The target is a metal-binding protein from Pseudomonadota, and the binder is a nanobody (VHH); residues are numbered sequentially along each chain.

Target: MTSRRSLMLGAAAAAALFPALGARATGPAITVHKDPSCGCCDGWVEHLRRAGFQVAVAEGDVQAAKHSLGVPEDLASCHTATVGGYVVEGHVPAHAITRLLAERPTIAGLAVPGMPAGSPGMEGGRPETYAVIAFAPAGRSTFGRYREARPA

Starting nanobody, the first template: QVQLVESGGGSVQAGGSLRLSCAASGQPISSLNFGWFRQAPGKEREGVAALFAGNGRAYYADSVKGRFTVSLDNAKNTVYLQMNSLKPEDTALYYCAATKNYFTWSGDDLDKMYWGQGTQVTVSA

Backbone model:
Amino acid sequence: MTSRRSLMLGAAAAAALFPALGARATGPAITVHKDPSCGCCDGWVEHLRRAGFQVAVAEGDVQAAKHSLGVPEDLASCHTATVGGYVVEGHVPAHAITRLLAERPTIAGLAVPGMPAGSPGMEGGRPETYAVIAFAPAGRSTFGRYREARPA
Amino acid sequence: QVQLVESGGGSVQAGGSLRLSCAASGQPISSLNFGWFRQAPGKEREGVAALFAGNGRAYYADSVKGRFTVSLDNAKNTVYLQMNSLKPEDTALYYCAATKNYFTWSGDDLDKMYWGQGTQVTVSA
Repeated sequence: MTSRRSLMLGAAAAAALFPALGARATGPAITVHKDPSCGCCDGWVEHLRRAGFQVAVAEGDVQAAKHSLGVPEDLASCHTATVGGYVVEGHVPAHAITRLLAERPTIAGLAVPGMPAGSPGMEGGRPETYAVIAFAPAGRSTFGRYREARPA
Repeated sequence: QVQLVESGGGSVQAGGSLRLSCAASGQPISSLNFGWFRQAPGKEREGVAALFAGNGRAYYADSVKGRFTVSLDNAKNTVYLQMNSLKPEDTALYYCAATKNYFTWSGDDLDKMYWGQGTQVTVSA
């Protein structure tokens, strides 16, 4: 059997095409729990998609999700997300999430309490500088400070 | 209602290992957030580990990182704390606690959790 050459050519052509098709979009996967009617949550989701995240939206009981994920009540915002084993609460900039995933600190997650003006999904007003809070069972710290979507 | 029963405590020499069990009844452990706590004589109770149902990720106090591991067995409705490389300062009464809500190891919500009665761990030099 001297047709190994034809098989190799056939295999090479087949291998080059298909498992990569529709394979991973480049960014990390993030699941977002939000109320269906939340407009600023949609703006935040779009911010993440523009930054390259693969966003899946789970609509339903957002409060139940926050409880099971261990979101502190006083840090709560309108939506809750998970990415890379971390919780991301509220209008956290994509830049902060990217840093979180690169550094992988031993924390539960990041939060932006409330809806600071100019944070991702809250564009249009007078932007304010806001803190991104790192939280864990042991306590909290400031992860970084931001204005609009960028470190301040 | 949730009831928690700890077991697996005992005496061990420094460098030894123990595995604590926290058997839960009344609710599936998959629906609960868990904390392991300890209290040495004359000391304040402190958090040791936490496990939140929504992501299954365990969190550890700095003093036990790399030595202690939390795991669970849904079929037995039981949470475990594997304690390796034990030191005399690990001597304490160990508690598990559970809730459907968030918690921190020092937050105001600790008194709302379901608590076990504790199991003693004694580590001799």

Every structure, contact and effect on binding below is computed by a structure prediction model; these are presumably reasonable guesses, not measurements.

## Step 1: A53→P/Y102→F

Two mutations arrive together. A53 sits in CDR2, where its backbone hydrogen-bonds to the backbone of the target's S68. Y102 sits in CDR3 and lies against the target's G70, V71, P72 and E73. Does A53→P/Y102→F compromise binding relative to the template?

Prediction: Yes, it compromises it, plainly though not drastically. P53 has no lasting contact with the target, so the bond to S68 is gone. F102 still finds G70 and P72, and shifts toward F135, A136 and P137. Elsewhere, the binder's N33 loses its hydrogen bond to H67, and F52 loses its contact with G70. Proline's rigid ring restricts the backbone, which may explain the missing S68 bond, but this pair cannot show which mutation does the harm. The template stays as it was.

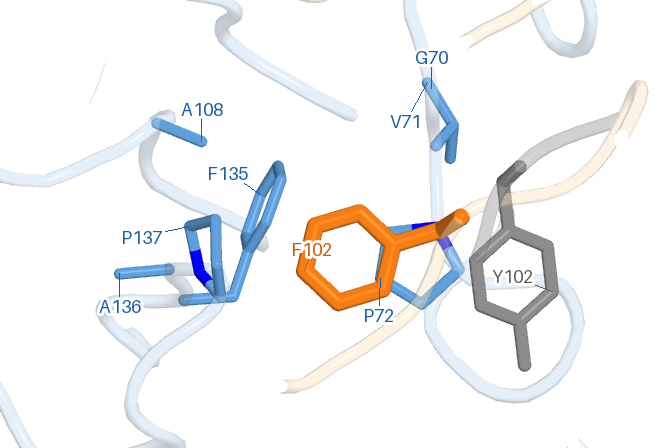
Y102→F in close-up, with the old side chain in gray, the new one in orange and target residues, including G70, P72, F135 and P137, in blue. These views use one predicted model apiece and draw its polar contacts as dashes; the text goes by what most predictions agree on, which may be fewer bonds.

## Step 2: Y102→W

Here Y102 changes alone. In the template its ring rests against the loop formed by the target's G70, V71 and P72, and also reaches E73. Tryptophan keeps the aromatic character but is considerably bulkier. Pick the right word for the Y102→W variant's binding: stronger or weaker?

Prediction: Weaker, by a large margin. The model cannot settle on a reliable placement for W102, so there are no new contacts to read. A plausible inference is that the larger double ring does not fit the space that tyrosine fills. The template is unchanged.

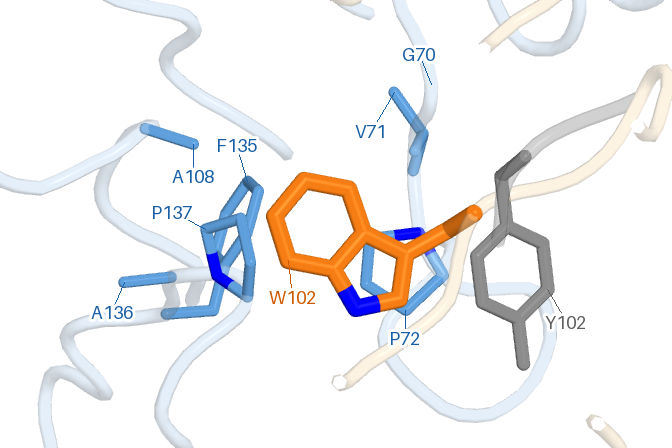
Y102→W in close-up, beside the target's G70, V71, P72 and A136.

## Step 3: F52→L/Y59→I

Both mutations fall in CDR2, and both swap an aromatic ring for a branched aliphatic side chain. F52 lies against the target's L69, G70 and P137. Y59 lies against I107, A108 and P137. Estimate whether F52→L/Y59→I improves, impairs, or maintains binding.

Prediction: Likely impairs, to a plain degree. I59 keeps all of the old residue's neighbors and adds T106, whereas L52 drops its three and only grazes A108. The binder's N55 and T104 gain hydrogen bonds to the backbones of G85 and P137, but N33, A53 and R57 lose theirs to H67, S68 and G85. The smaller, non-aromatic L52 may cover this surface less well, though the two mutations are not separated here. The template stays.

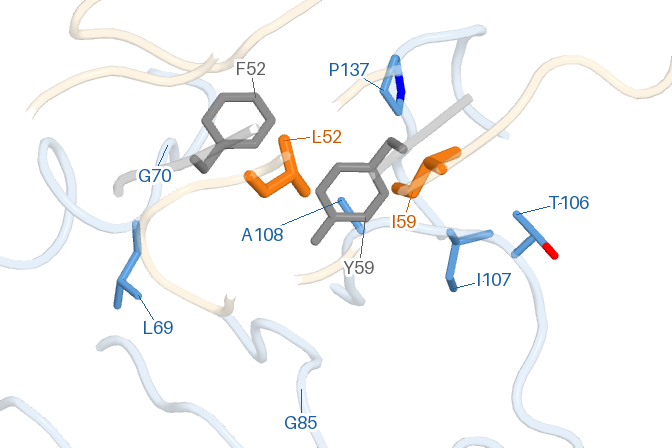
F52→L/Y59→I in close-up, with the target's L69, G70, I107, A108 and P137.

## Step 4: S31→T

S31 is in CDR1 and has no lasting contact with the target in the template. Threonine keeps the hydroxyl group and adds one methyl group. Is binding to the target diminished in the S31→T variant?

Prediction: No, it is undiminished; the two designs come out about equal. T31 has no lasting contact with the target either. A small change at a position away from the interface would be expected to matter little. The template is kept without this mutation.

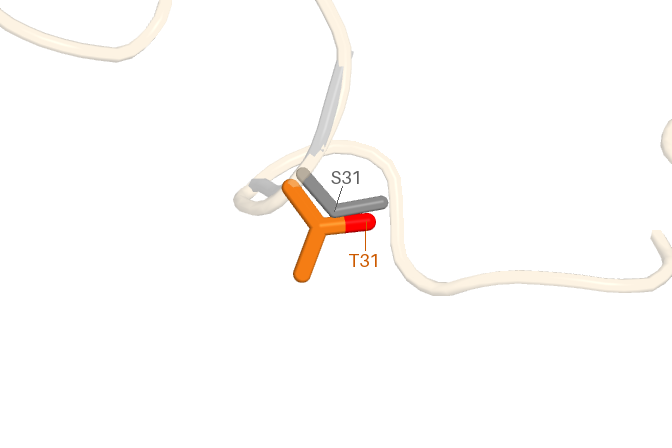
S31→T in close-up, with no target residue near enough to be drawn.

## Step 5: T104→S

T104 is in CDR3, where it touches the target's P137. Serine keeps the hydroxyl but lacks threonine's methyl group, so the side chain becomes slightly smaller. I hope you don't mind my asking, but does T104→S reduce how well the binder holds onto the target?

Prediction: No, the hold becomes firmer, by a plain step. S104 touches P137 just as T104 did, so the contacts themselves do not explain the gain. The template now carries S104.

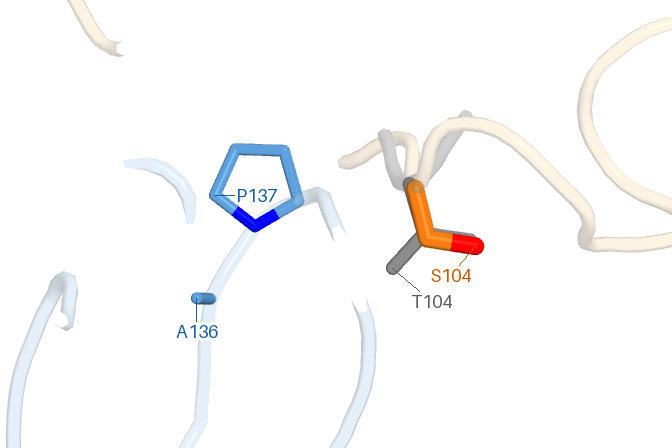
T104→S in close-up, next to the target's A136 and P137.

## Step 6: N33→G

N33 is in CDR1. Its side chain hydrogen-bonds to the backbone of H67, in a helix of the target. Glycine has no side chain to take over that role. Does N33→G compromise binding relative to the template?

Prediction: Yes, it compromises it severely. G33 makes no lasting contact with the target, and the loss spreads into CDR2: F52 comes away from P137, and the backbone bond between A53 and S68 disappears. The simplest inference is that the amide side chain of N33 helps hold this side of the interface together. The template keeps N33.

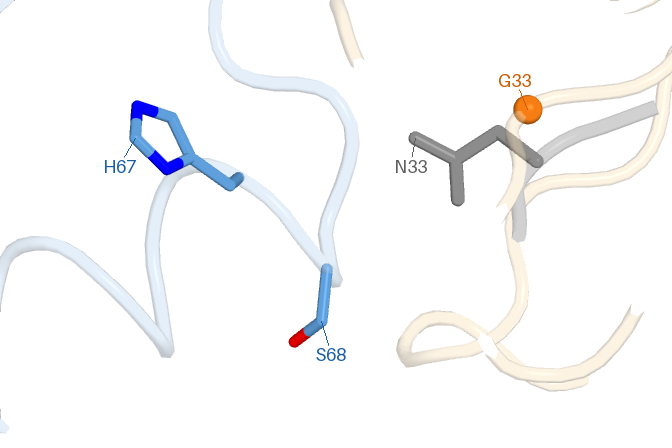
N33→G in close-up, at the target's H67 and S68.

## Step 7: Y102→P

Y102 in CDR3 still lies against the target's G70, V71 and P72. Proline replaces its long aromatic side chain with a small, rigid ring. Pick the right word for the Y102→P variant's binding: stronger or weaker?

Prediction: Weaker, and by a lot. The model gives P102 no dependable position at the interface. Proline is probably too short to cover what tyrosine covers, and its stiffness may also disturb the loop. The template keeps Y102.

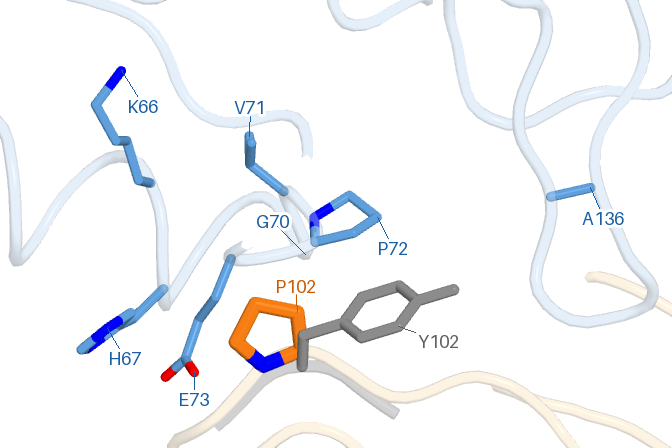
Y102→P in close-up, around the target's G70, V71, P72 and E73.

## Step 8: Y59→F

Y59, in CDR2, lies against the target's A108 and P137 in the current template. Phenylalanine has the same ring without the hydroxyl group. Estimate whether Y59→F improves, impairs, or maintains binding.

Prediction: Likely improves, by a plain step. F59 keeps A108 and P137 and also meets I107. All three neighbors are largely nonpolar, so a ring without a polar group may suit them better. F59 joins S104 in the template.

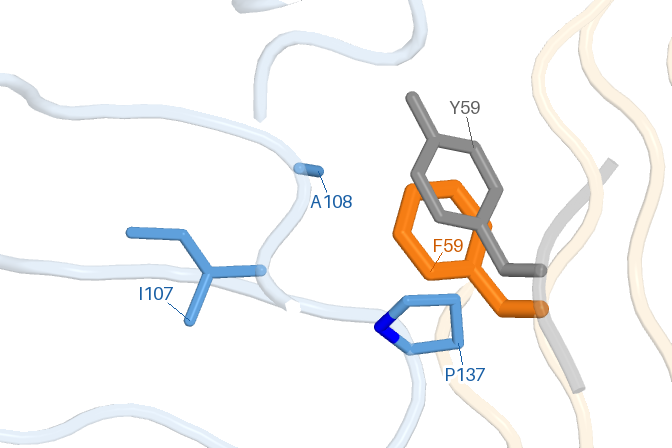
Y59→F in close-up, against the target's I107, A108 and P137.

## Step 9: N33→D

The template's N33 uses its side chain to hydrogen-bond to the backbone of the target's H67. Aspartate is almost the same size and shape, but normally carries a negative charge where asparagine is neutral. Is binding to the target diminished in the N33→D variant?

Prediction: Yes, diminished, and heavily. D33 has no position the model can vouch for. Since size barely changes, the added charge is the likeliest cause. The template keeps N33.

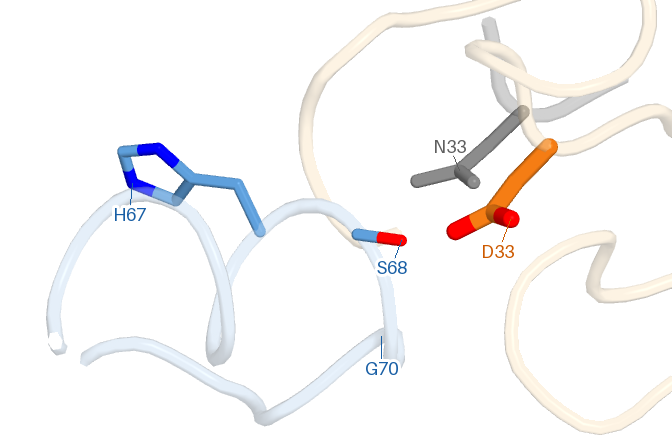
N33→D in close-up, near the target's H67, S68 and G70.

## Step 10: G54→S/R57→I

Two CDR2 residues change at once. The backbone of G54 hydrogen-bonds to the backbone of the target's S68. The side chain of R57 hydrogen-bonds to the backbones of G85 and I107. I hope you don't mind my asking, but does G54→S/R57→I reduce how well the binder holds onto the target?

Prediction: Yes, the hold is reduced, and greatly. Neither S54 nor I57 is placed with any certainty. Isoleucine's side chain cannot form hydrogen bonds, so R57's link to G85 and I107 cannot be replaced in kind. How much of the damage comes from G54→S remains open. The template is unchanged.

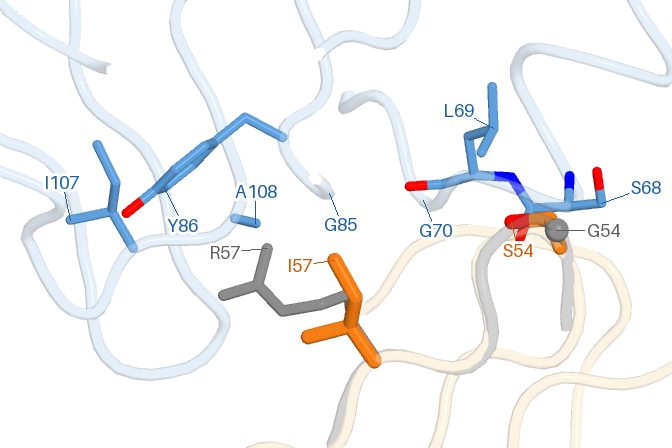
G54→S/R57→I in close-up, the variant laid onto the earlier design's pose, with the target's S68, G85 and I107 among the residues drawn.

## Step 11: N55→K/R57→G

N55, also in CDR2, touches the target's L69. R57 again supplies the side-chain hydrogen bonds to the backbones of G85 and I107. The pair puts a long, positively charged side chain at 55 and removes the side chain at 57. Does N55→K/R57→G compromise binding relative to the template?

Prediction: Yes, it compromises it badly. The model is unsure where both K55 and G57 sit. Glycine cannot supply the side-chain bonds that arginine made, which probably contributes, but the lysine may also do harm. Steps 10 and 11 both remove R57 and both fall far behind, yet neither tests it alone. The template keeps N55 and R57.

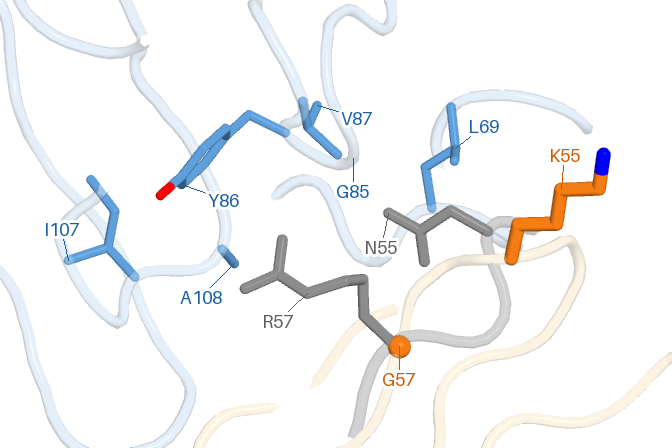
N55→K/R57→G in close-up, the variant laid onto the earlier design's pose, with the target's L69, G85 and I107 among the residues drawn.

## Step 12: N101→G

N101 is in CDR3, and in the template it hydrogen-bonds to the target's H67. Glycine removes the side chain altogether. Pick the right word for the N101→G variant's binding: stronger or weaker?

Prediction: Stronger, by a plain step. G101 has only marginal contact with H67, and the hydrogen bond is gone. On contacts alone this should look like a loss, so they do not explain the gain. The template now carries G101 alongside F59 and S104.

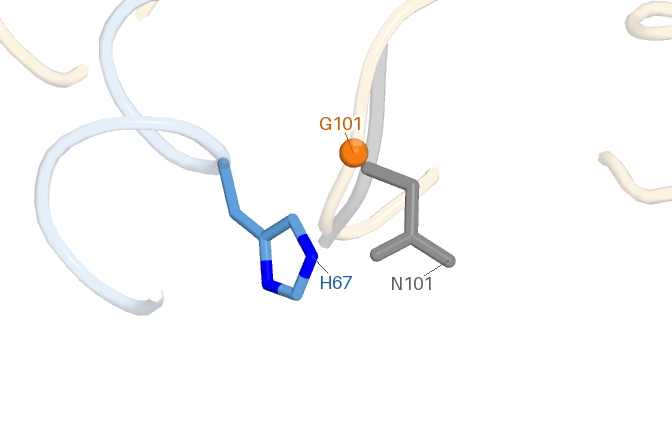
N101→G in close-up, beside the target's H67.

## Step 13: Y102→F

Y102 lies against the target's G70, V71 and P72. The mutation to phenylalanine, seen in step 1 beside A53→P, now stands alone and on a later template. Estimate whether Y102→F improves, impairs, or maintains binding.

Prediction: Likely maintains. F102 keeps all three neighbors and adds A136, with no clear change in predicted binding. The tyrosine's hydroxyl group therefore seems dispensable. This also shifts suspicion for step 1 toward A53→P, with the caution that the template has changed since. Y102 stays in the template.

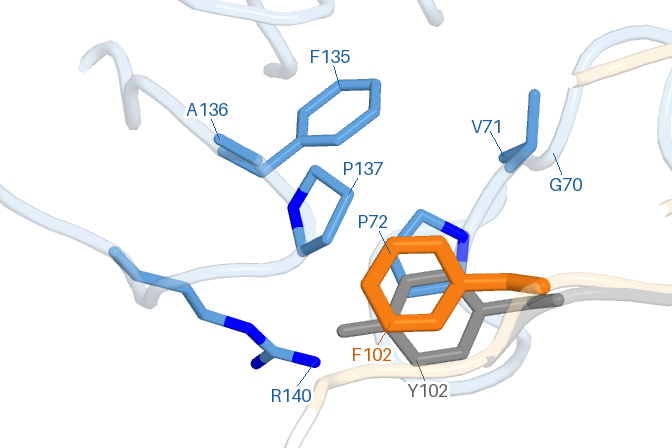
Y102→F in close-up, with the target's G70, V71, P72 and A136.

## Step 14: Y102→M/F103→I

Two neighbors in CDR3 change together. Y102 rests on the target's G70, V71 and P72, while F103 only just reaches P137. Methionine is nonpolar and flexible; isoleucine is nonpolar and smaller than phenylalanine. Is binding to the target diminished in the Y102→M/F103→I variant?

Prediction: No; it is enhanced, by a plain step. M102 keeps G70 and P72, gives up V71, and reaches F135, A136 and P137. I103 stays at the edge of P137, and S104 loses its contact there. A flexible, nonpolar side chain at 102 may suit this mostly nonpolar surface, but the pair does not reveal how the gain is shared. The template takes on both M102 and I103.

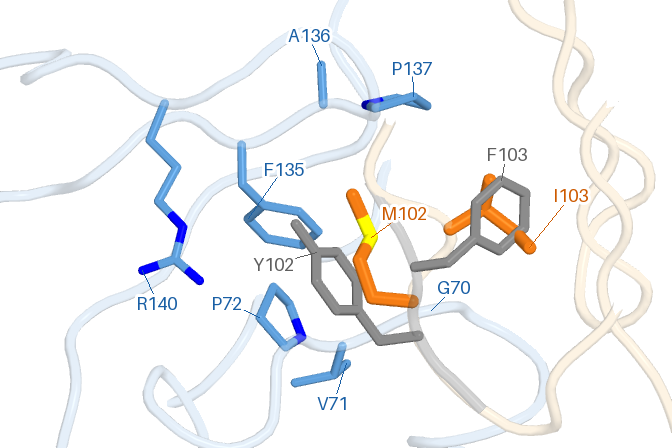
Y102→M/F103→I in close-up, with the target's G70, P72, F135, A136 and P137.

## Step 15: F52→A

F52, in CDR2, lies against the target's G70 and P137. Alanine cuts the side chain back to a single methyl group. I hope you don't mind my asking, but does F52→A reduce how well the binder holds onto the target?

Prediction: Yes, the hold is reduced, by a large amount. A52 has only faint contact with S68 and L69, and the binder's N33 no longer rests against S68. Alanine is probably too small to fill the space left by the ring. The template keeps F52.

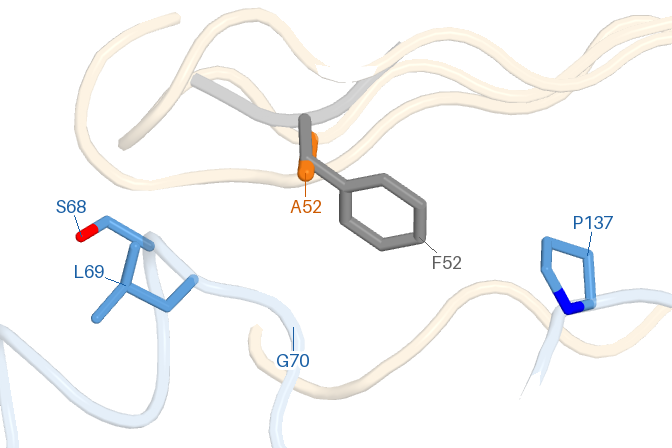
F52→A in close-up, with the target's S68, L69, G70 and P137.

## Step 16: K100→Y

K100 is in CDR3 and lies against the target's H67. Tyrosine exchanges a flexible, positively charged chain for an uncharged aromatic ring. Does K100→Y compromise binding relative to the template?

Prediction: No, it matches it. Y100 makes only light contact with H67 and S68, and N33 loses its contact with S68, yet predicted binding is about the same. The positive charge at 100 does not appear essential. K100 remains in the template.

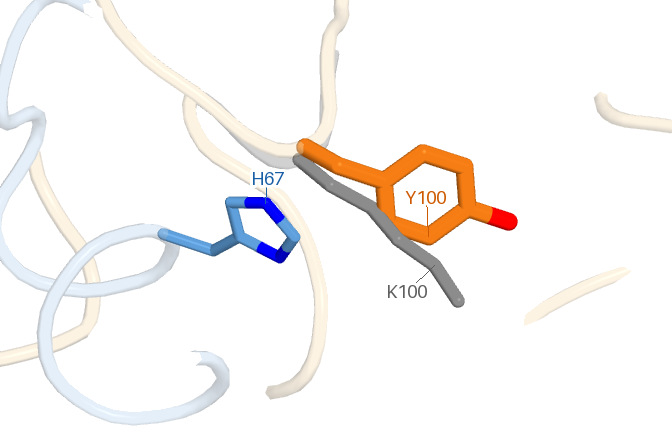
K100→Y in close-up, beside the target's H67.

## Step 17: F52→E

F52 still lies against the target's G70 and P137. Glutamate replaces its nonpolar ring with a flexible side chain that normally carries a negative charge. Pick the right word for the F52→E variant's binding: stronger or weaker?

Prediction: Weaker, again by a large margin. The model finds no trustworthy placement for E52. A charged group is a poor substitute for an aromatic ring against a nonpolar residue such as P137, which is the likely reason. The template keeps F52.

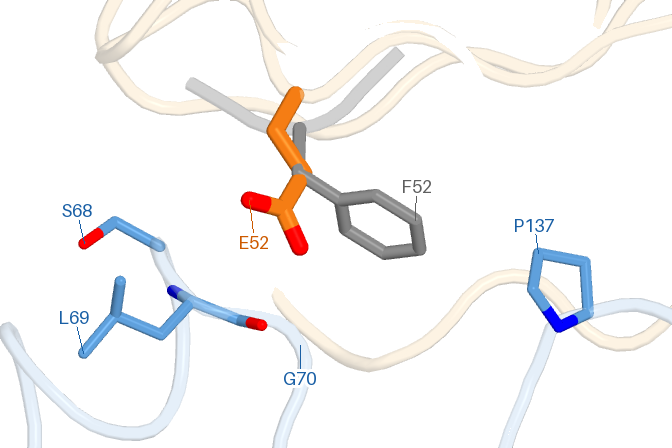
F52→E in close-up, the variant laid onto the earlier design's pose, with the target's S68, L69, G70 and P137.

## The best design

The template left standing is the one from step 14. It differs from the start by Y59→F, N101→G, Y102→M, F103→I and T104→S, and its predicted binding is far stronger than the starting design's.

Final nanobody: QVQLVESGGGSVQAGGSLRLSCAASGQPISSLNFGWFRQAPGKEREGVAALFAGNGRAFYADSVKGRFTVSLDNAKNTVYLQMNSLKPEDTALYYCAATKGMISWSGDDLDKMYWGQGTQVTVSA

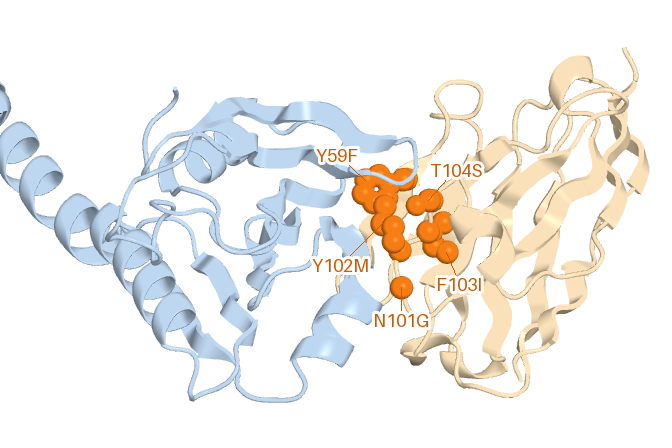
The whole final complex, with the target in pale blue, the binder in pale orange and the side chains that differ from the start as orange spheres.

## What this target wants from a binder

The predictions favor a nonpolar CDR2 surface framed by hydrogen bonds. Position 52 wants a phenylalanine against G70 and P137: alanine and glutamate each fail badly there, and leucine does worse in a pair. Position 59 favors a plain aromatic ring beside I107, A108 and P137, with phenylalanine ahead of tyrosine.

Position 33 wants asparagine's neutral amide facing H67; avoid both glycine and aspartate. Keep R57, whose side chain bonds to the backbones of G85 and I107, and keep G54 and N55 beside it. That advice is less certain, since these three change only in pairs. Proline at 53 is also best avoided, again with some doubt.

Position 102 suits a nonpolar or aromatic side chain of moderate size along G70 and P72. Tyrosine and phenylalanine are about equal, methionine does well together with I103, and tryptophan and proline are poor choices. Glycine at 101 and serine at 104 are favored, though the contacts do not say why. Positions 31 and 100 tolerate the changes tried. A50 and W105 also meet P137 in the final model, but they are never varied, so their importance remains untested.